The target is photoactive yellow protein.

Target sequence: MEKVIDAKFSNKLGTLTQAEADAAAFGIVKVDGNGKILLYNKYESELSNLPNDTVIGKNFFTEVAICANNRIFYGKFKEGMVSKNLDTAFNYVFTYRMKPTNVLIHLYYDKTSDSNWIFVKLR

Starting antibody Fv, numbered sequentially along each chain: VH: EVQLVQSGAEVKKPGSSVKVSCKASGYTFDDYDISWVRQAPGQGLEWMGVIRPYNGRTNYAQKFQGRVTITADESTSTAYMELSSLRSEDTAVYYCARAYSPGRRNFGYWGQGTLVTVSS VL: NFMLTQPHSVSESPGKTVTISCTRSSGIIELYEYQWYQQRPGSAPTTVIYENNKRASGVPDRFSGSIDSSSNSASLTISGLKTEDEADYYCQSYDYARKVSVFGGGTKLTVL

All structures and outcomes described here are computed predictions, and none rests on a binding measurement.

## Candidate 1

Phenylalanine in place of VL Tyr96 is predicted to be tolerated, with binding about unchanged. The tyrosine lies against target Tyr43 and Glu46 and hydrogen-bonds to the latter. Phenylalanine gives up Glu46 but keeps Tyr43 and meets target Ala23, Ala24 and Ala25, which may compensate. The baseline, the best design so far, keeps tyrosine.

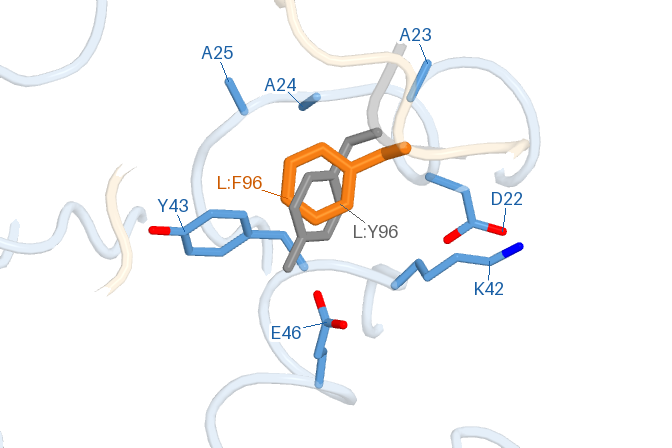
Phenylalanine (orange) in place of VL Tyr96 (gray), with target residues including Ala23, Tyr43 and Glu46 in blue. Throughout, dashed lines are the polar contacts of just the one model drawn; the text goes by what most predictions agree on, which may be fewer bonds.

## Candidate 2

With glycine in place of VH Arg104 and phenylalanine in place of VL Tyr32, predicted affinity is higher. Glycine forfeits a hydrogen bond to the backbone of target Leu122 but removes a positive charge beside target Lys121. Salt bridges appear from VL Glu51 to Lys121 and from VL Lys54 to target Glu2, although Lys54 also approaches Lys121. Either ring at VL 32 rests on target Ala23. Reduced repulsion is a plausible explanation, but neither substitution is tested alone. Both enter the baseline.

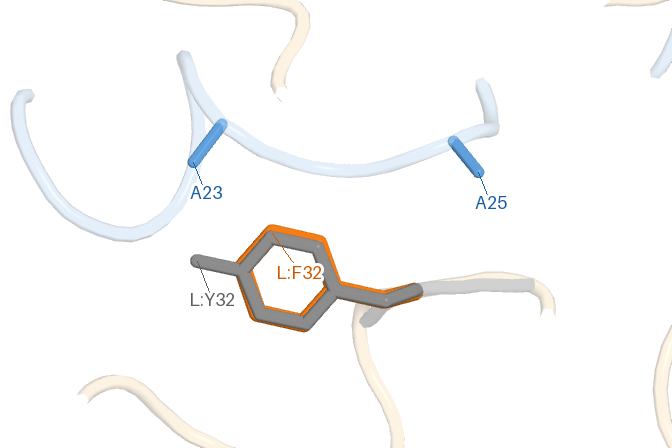
Phenylalanine in place of VL Tyr32, with target Ala23 and Ala25.

## Candidate 3

Tyrosine in place of VL Ile28 and methionine in place of VL Glu33 make the modelled interaction much weaker. Tyrosine trades contact with target Phe9 for Lys12. Methionine reaches target Ala25, Phe26 and Lys121 but, being neutral, cannot keep the salt bridge to that lysine. The bridge from VL Lys54 to target Glu2 also disappears.

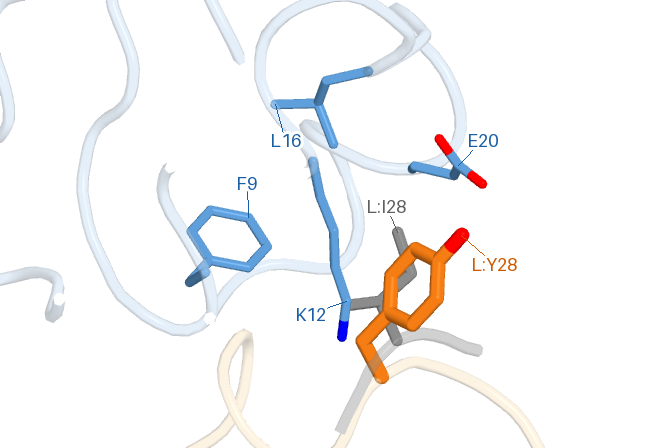
Tyrosine in place of VL Ile28, with target Phe9, Lys12 and Glu20.

## Candidate 4

Computed binding goes down sharply with tryptophan in place of both VL Glu33 and VL Glu51 and asparagine in place of VL Ala97. In the baseline, both glutamates pair with target Lys121, while the alanine sits against target Asp22 and Ala23. The new complex cannot be modelled reliably, so lost charge pairing and crowding are only possible causes.

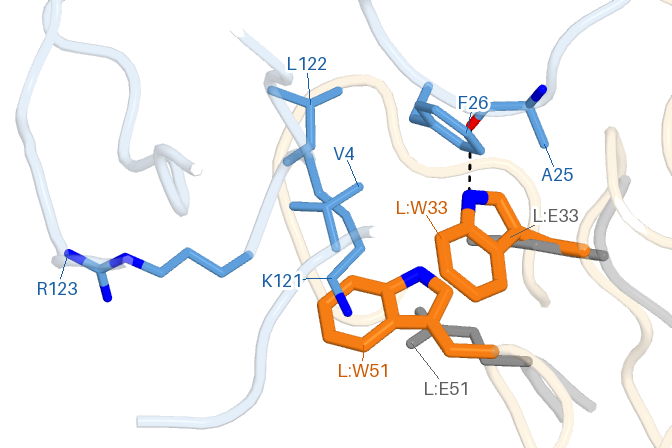
Tryptophans in place of VL Glu33 and Glu51, with target Ala25, Phe26 and Lys121.

## Candidate 5

A candidate with tyrosine in place of VH Thr28, aspartate in place of VH Ser101 and methionine in place of VL Ile28 is predicted to bind far worse. Of the original residues, only the isoleucine makes substantial contact, with target Phe9 and Glu20. Disturbing it may matter, but no dependable structure shows what happens.

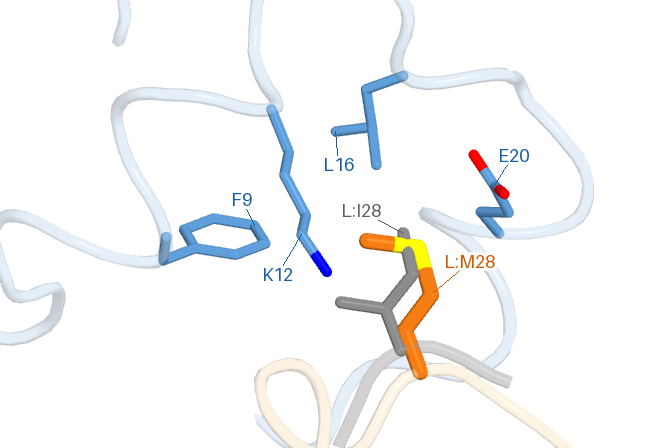
Methionine in place of VL Ile28, with target Phe9 and Glu20.

## Candidate 6

Leucine in place of each of VH Phe107, VL Tyr96 and VL Ala97 is predicted to be damaging. VH 107 has no lasting target contact in either form. The VL leucines still touch target Tyr43, Asp22 and Ala23, but the loop's backbone hydrogen bonds to target Asp22, Ala23 and Lys42 vanish, suggesting a poorer fit.

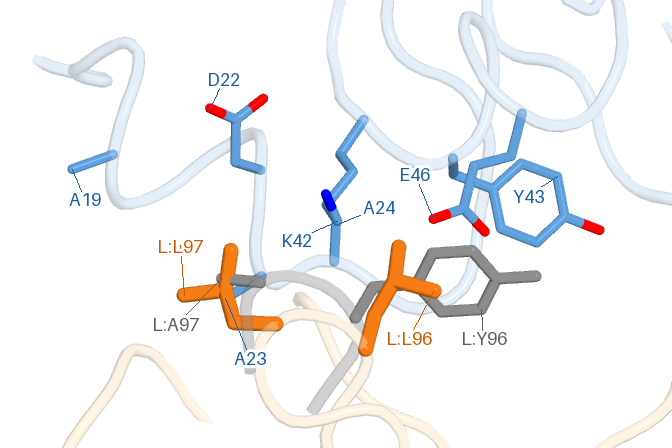
Leucines in place of VL Tyr96 and Ala97, with target Asp22, Ala23 and Tyr43.

## Candidate 7

Predicted affinity is lower with asparagine in place of VH Pro102 and glutamine in place of VL Phe32. VH 102 remains peripheral. Glutamine replaces the ring's packing on target Ala23 with a hydrogen bond to its backbone, while VL Tyr96 loses its own bond to Ala23 and VL Ala97 its packing there. A ring may seat this alanine better.

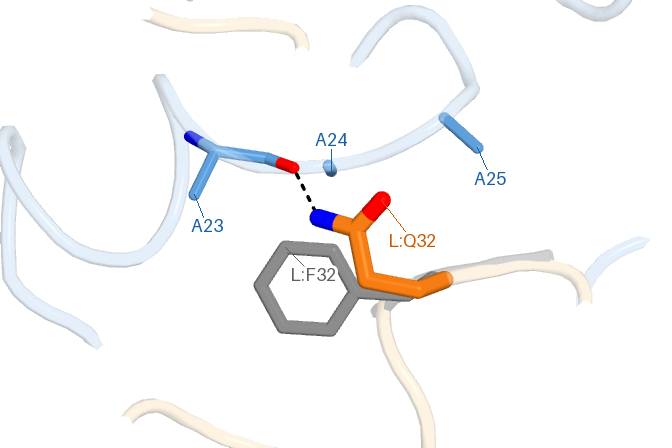
Glutamine in place of VL Phe32, with target Ala23, Ala24 and Ala25.

## Candidate 8

Aspartate in place of VL Glu33 is predicted to be advantageous and joins the baseline. Both acids touch target Ala25 and pair with target Lys121. That lysine loses its bridge to VL Glu51 but is also freed from the nearby positive charge of VL Lys54. The shorter acid may hold it more favorably, though the contacts do not settle this.

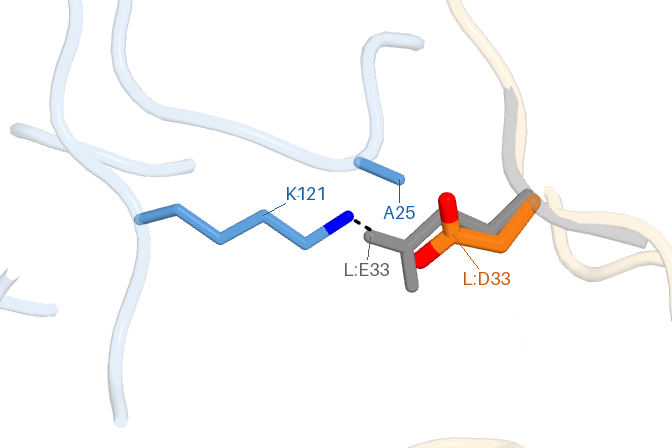
Aspartate in place of VL Glu33, with target Ala25 and Lys121.

## Candidate 9

With valine in place of both VL Glu30 and VL Tyr96, the modelled interaction gets much weaker. The glutamate touches target Phe9 and pairs with Lys12, and the tyrosine spans target Ala24, Ala25 and Tyr43. Short, uncharged valine probably fills neither role, although the new binding geometry is uncertain.

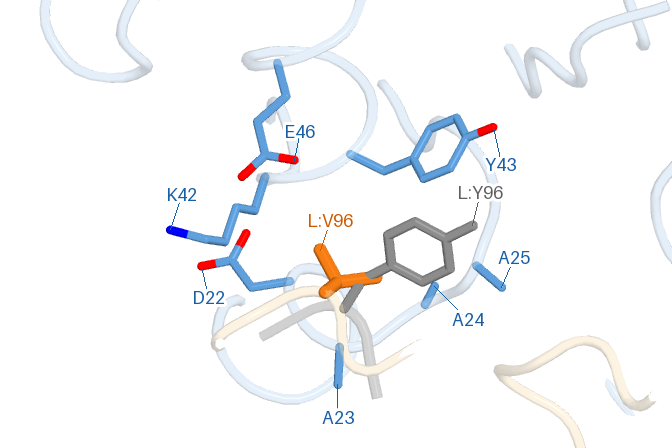
Valine in place of VL Tyr96, with target Ala23, Ala25 and Tyr43.

## Candidate 10

Phenylalanine in place of both VL Leu31 and VL Tyr96, with alanine in place of VL Glu51, is predicted to be severely damaging. No trustworthy complex emerges. Phenylalanine at VL 96 is tolerated in candidate 1, and Glu51 now only grazes target Lys121. Suspicion therefore falls on replacing Leu31, which nestles among target Phe9, Glu20 and Ala24.

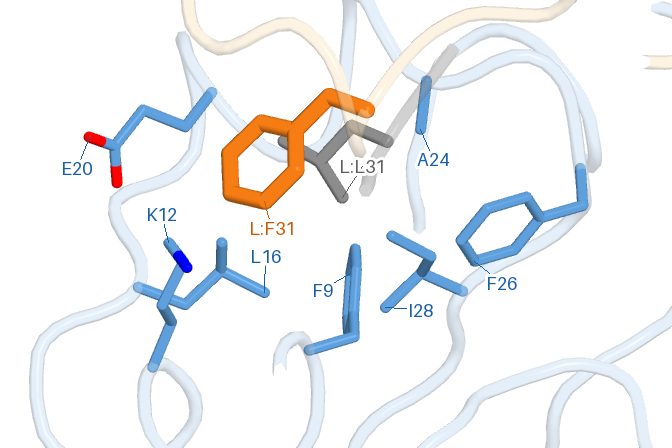
Phenylalanine in place of VL Leu31, with target Phe9, Glu20 and Ala24.

## Candidate 11

Computed binding goes down with arginine in place of VH Ser101. The serine has no persistent contact, whereas the arginine brushes target Arg123. Repulsion between positive charges is plausible, but so slight a contact is weak evidence.

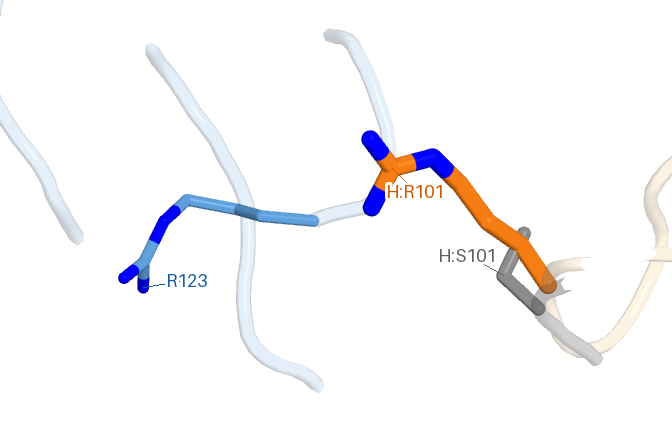
Arginine in place of VH Ser101, with target Arg123.

## Candidate 12

With lysine in place of VH Asn55, phenylalanine in place of VL Tyr34 and threonine in place of VL Val100, the antibody is predicted to bind better, and all three pass into the baseline. None of these positions consistently touches the target, before or after. Elsewhere, VL Asp95 gains contact with target Ala23, and VL Ala97 loses its hydrogen bond to target Lys42. The benefit may be indirect and cannot be assigned to one substitution.

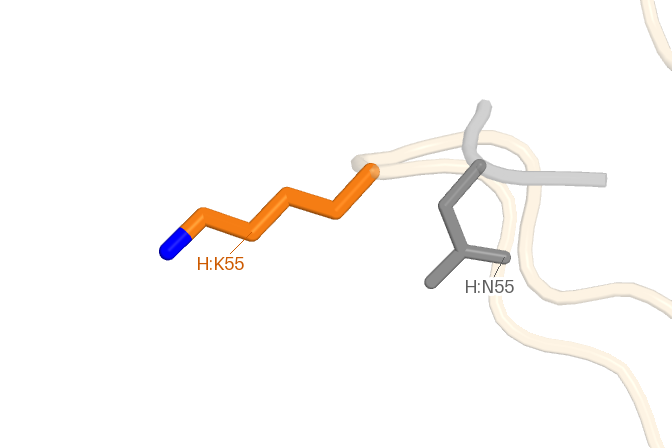
Lysine in place of VH Asn55, with no target residue near enough to draw.

## Candidate 13

Tryptophan in place of VL Leu31, valine in place of VL Tyr94 and histidine in place of VL Ala97 give much lower predicted affinity. Tyr94 scarcely meets the target, but Leu31 and Ala97 form main-chain hydrogen bonds with target Ala25 and Asp22, respectively. Large rings may obstruct such close approaches, though the model cannot place this candidate reliably.

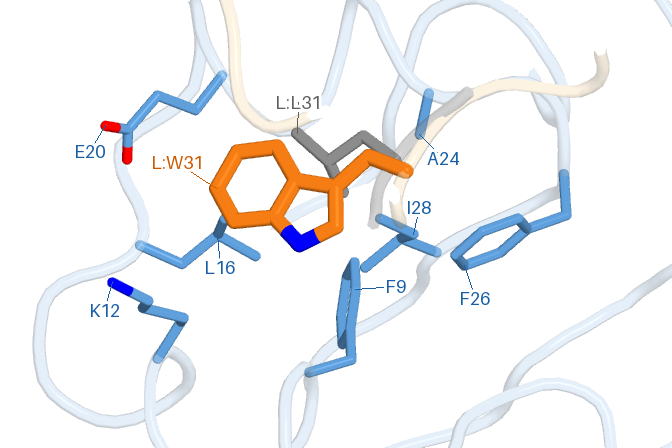
Tryptophan in place of VL Leu31, with target Phe9, Glu20 and Ala24.

## Candidate 14

The modelled interaction gets far weaker with arginine in place of VH Pro102 and phenylalanine in place of VL Leu31. The arginine reaches target Thr101, and VH Arg57 gains a hydrogen bond to target Asn49. Phenylalanine keeps the leucine's contacts and adds target Lys12 and Leu16. However, VL Ile28 loses target Phe9 and Glu20, and VL Glu30 loses Phe9, so the ring appears to gain contact by displacing its neighbors.

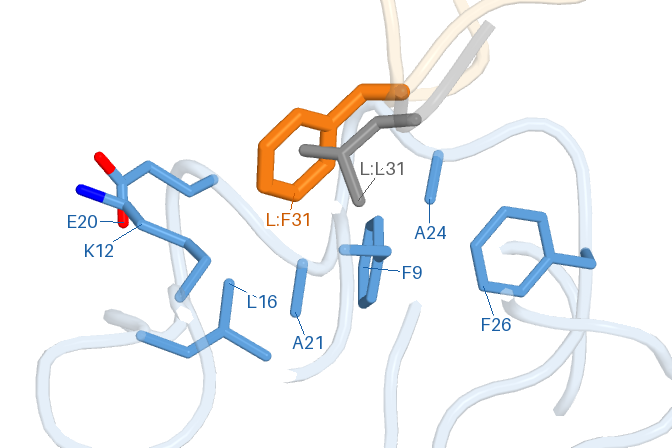
Phenylalanine in place of VL Leu31, with target Phe9, Lys12, Leu16 and Glu20.

## Candidate 15

Valine in place of VL Ile28 and methionine in place of VL Asp95 are together predicted to be highly damaging. In the baseline, the isoleucine leans on target Phe9 and Glu20, and the aspartate on target Ala23. Either contact could suffer, but the resulting structure is too uncertain to say which.

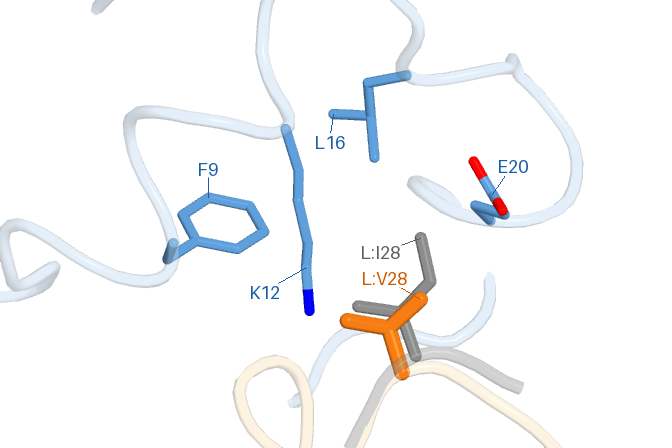
Valine in place of VL Ile28, with target Phe9 and Glu20.

## Candidate 16

With tyrosine in place of VL Leu31 and histidine in place of VL Tyr96, the candidate is predicted to bind much worse. Both original residues combine packing with backbone hydrogen bonds, to target Ala25 and Ala23 respectively. The new contacts are unresolved, but the outcome matches those of the other candidates with a ring at VL 31.

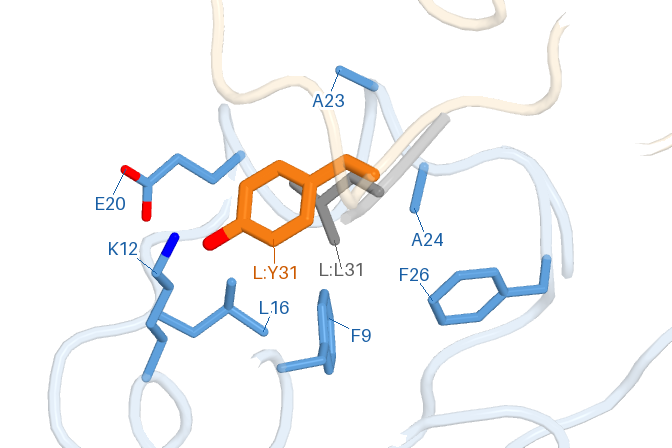
Tyrosine in place of VL Leu31, with target Phe9, Glu20 and Ala24.

## Candidate 17

Methionine in place of both VH Gly103 and VL Tyr96, with tryptophan in place of VL Phe32, sends computed binding steeply down. VH Met103 reaches target Glu46, Leu47 and Leu122, and VL Lys99 pairs with Glu46. VL Met96 gains target Lys42 and Glu46 but loses Ala25 and the backbone bond to Ala23. Tryptophan only skims Ala23, and VL Asp95 leaves it. The added contacts seemingly cannot offset a looser hold on this segment.

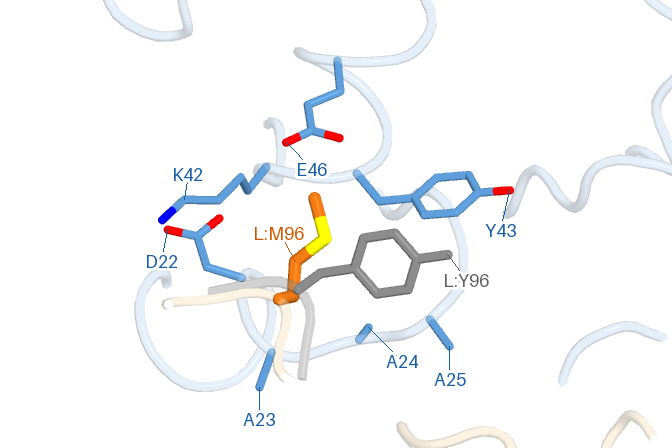
Methionine in place of VL Tyr96, with target Ala23, Lys42, Tyr43 and Glu46.

## What the predictions favor

Candidate 12 is the best design overall and is predicted to bind far better than the starting antibody. It carries the new residues VH Lys55 and Gly104 and VL Phe32, Asp33, Phe34 and Thr100.

Final sequence: VH: EVQLVQSGAEVKKPGSSVKVSCKASGYTFDDYDISWVRQAPGQGLEWMGVIRPYKGRTNYAQKFQGRVTITADESTSTAYMELSSLRSEDTAVYYCARAYSPGGRNFGYWGQGTLVTVSS VL: NFMLTQPHSVSESPGKTVTISCTRSSGIIELFDFQWYQQRPGSAPTTVIYENNKRASGVPDRFSGSIDSSSNSASLTISGLKTEDEADYYCQSYDYARKTSVFGGGTKLTVL

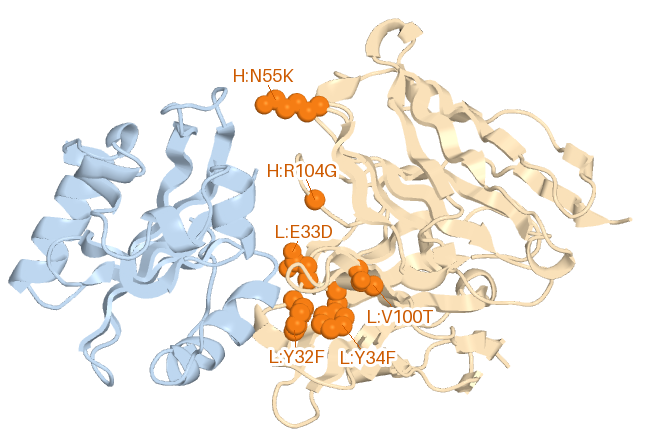
The final complex, with the target pale blue, the binder pale orange and the substituted side chains as orange spheres.

The predictions favor a close fit of the first and third VL binding loops around target Asp22 to Ala25, secured by backbone hydrogen bonds from VL Leu31, Tyr96 and Ala97. The preferred VL side chains appear to be isoleucine at 28 and leucine at 31 against target Phe9, phenylalanine at 32 over target Ala23, tyrosine or phenylalanine at 96 beside target Tyr43, and a small residue at 97. Most of these preferences are inferred from combined substitutions.

Complementary charges surround this core. VL Glu30, Asp33 and Lys54 pair with target Lys12, Lys121 and Glu2, respectively, and VH Asp31 pairs with target Lys99. At VL 33, aspartate is favored over glutamate. The predictions argue against arginine in the VH loop facing target Lys121 to Arg123, against aromatic rings at VL 31, and against bulk that adds contacts at the expense of the existing packing and backbone hydrogen bonds.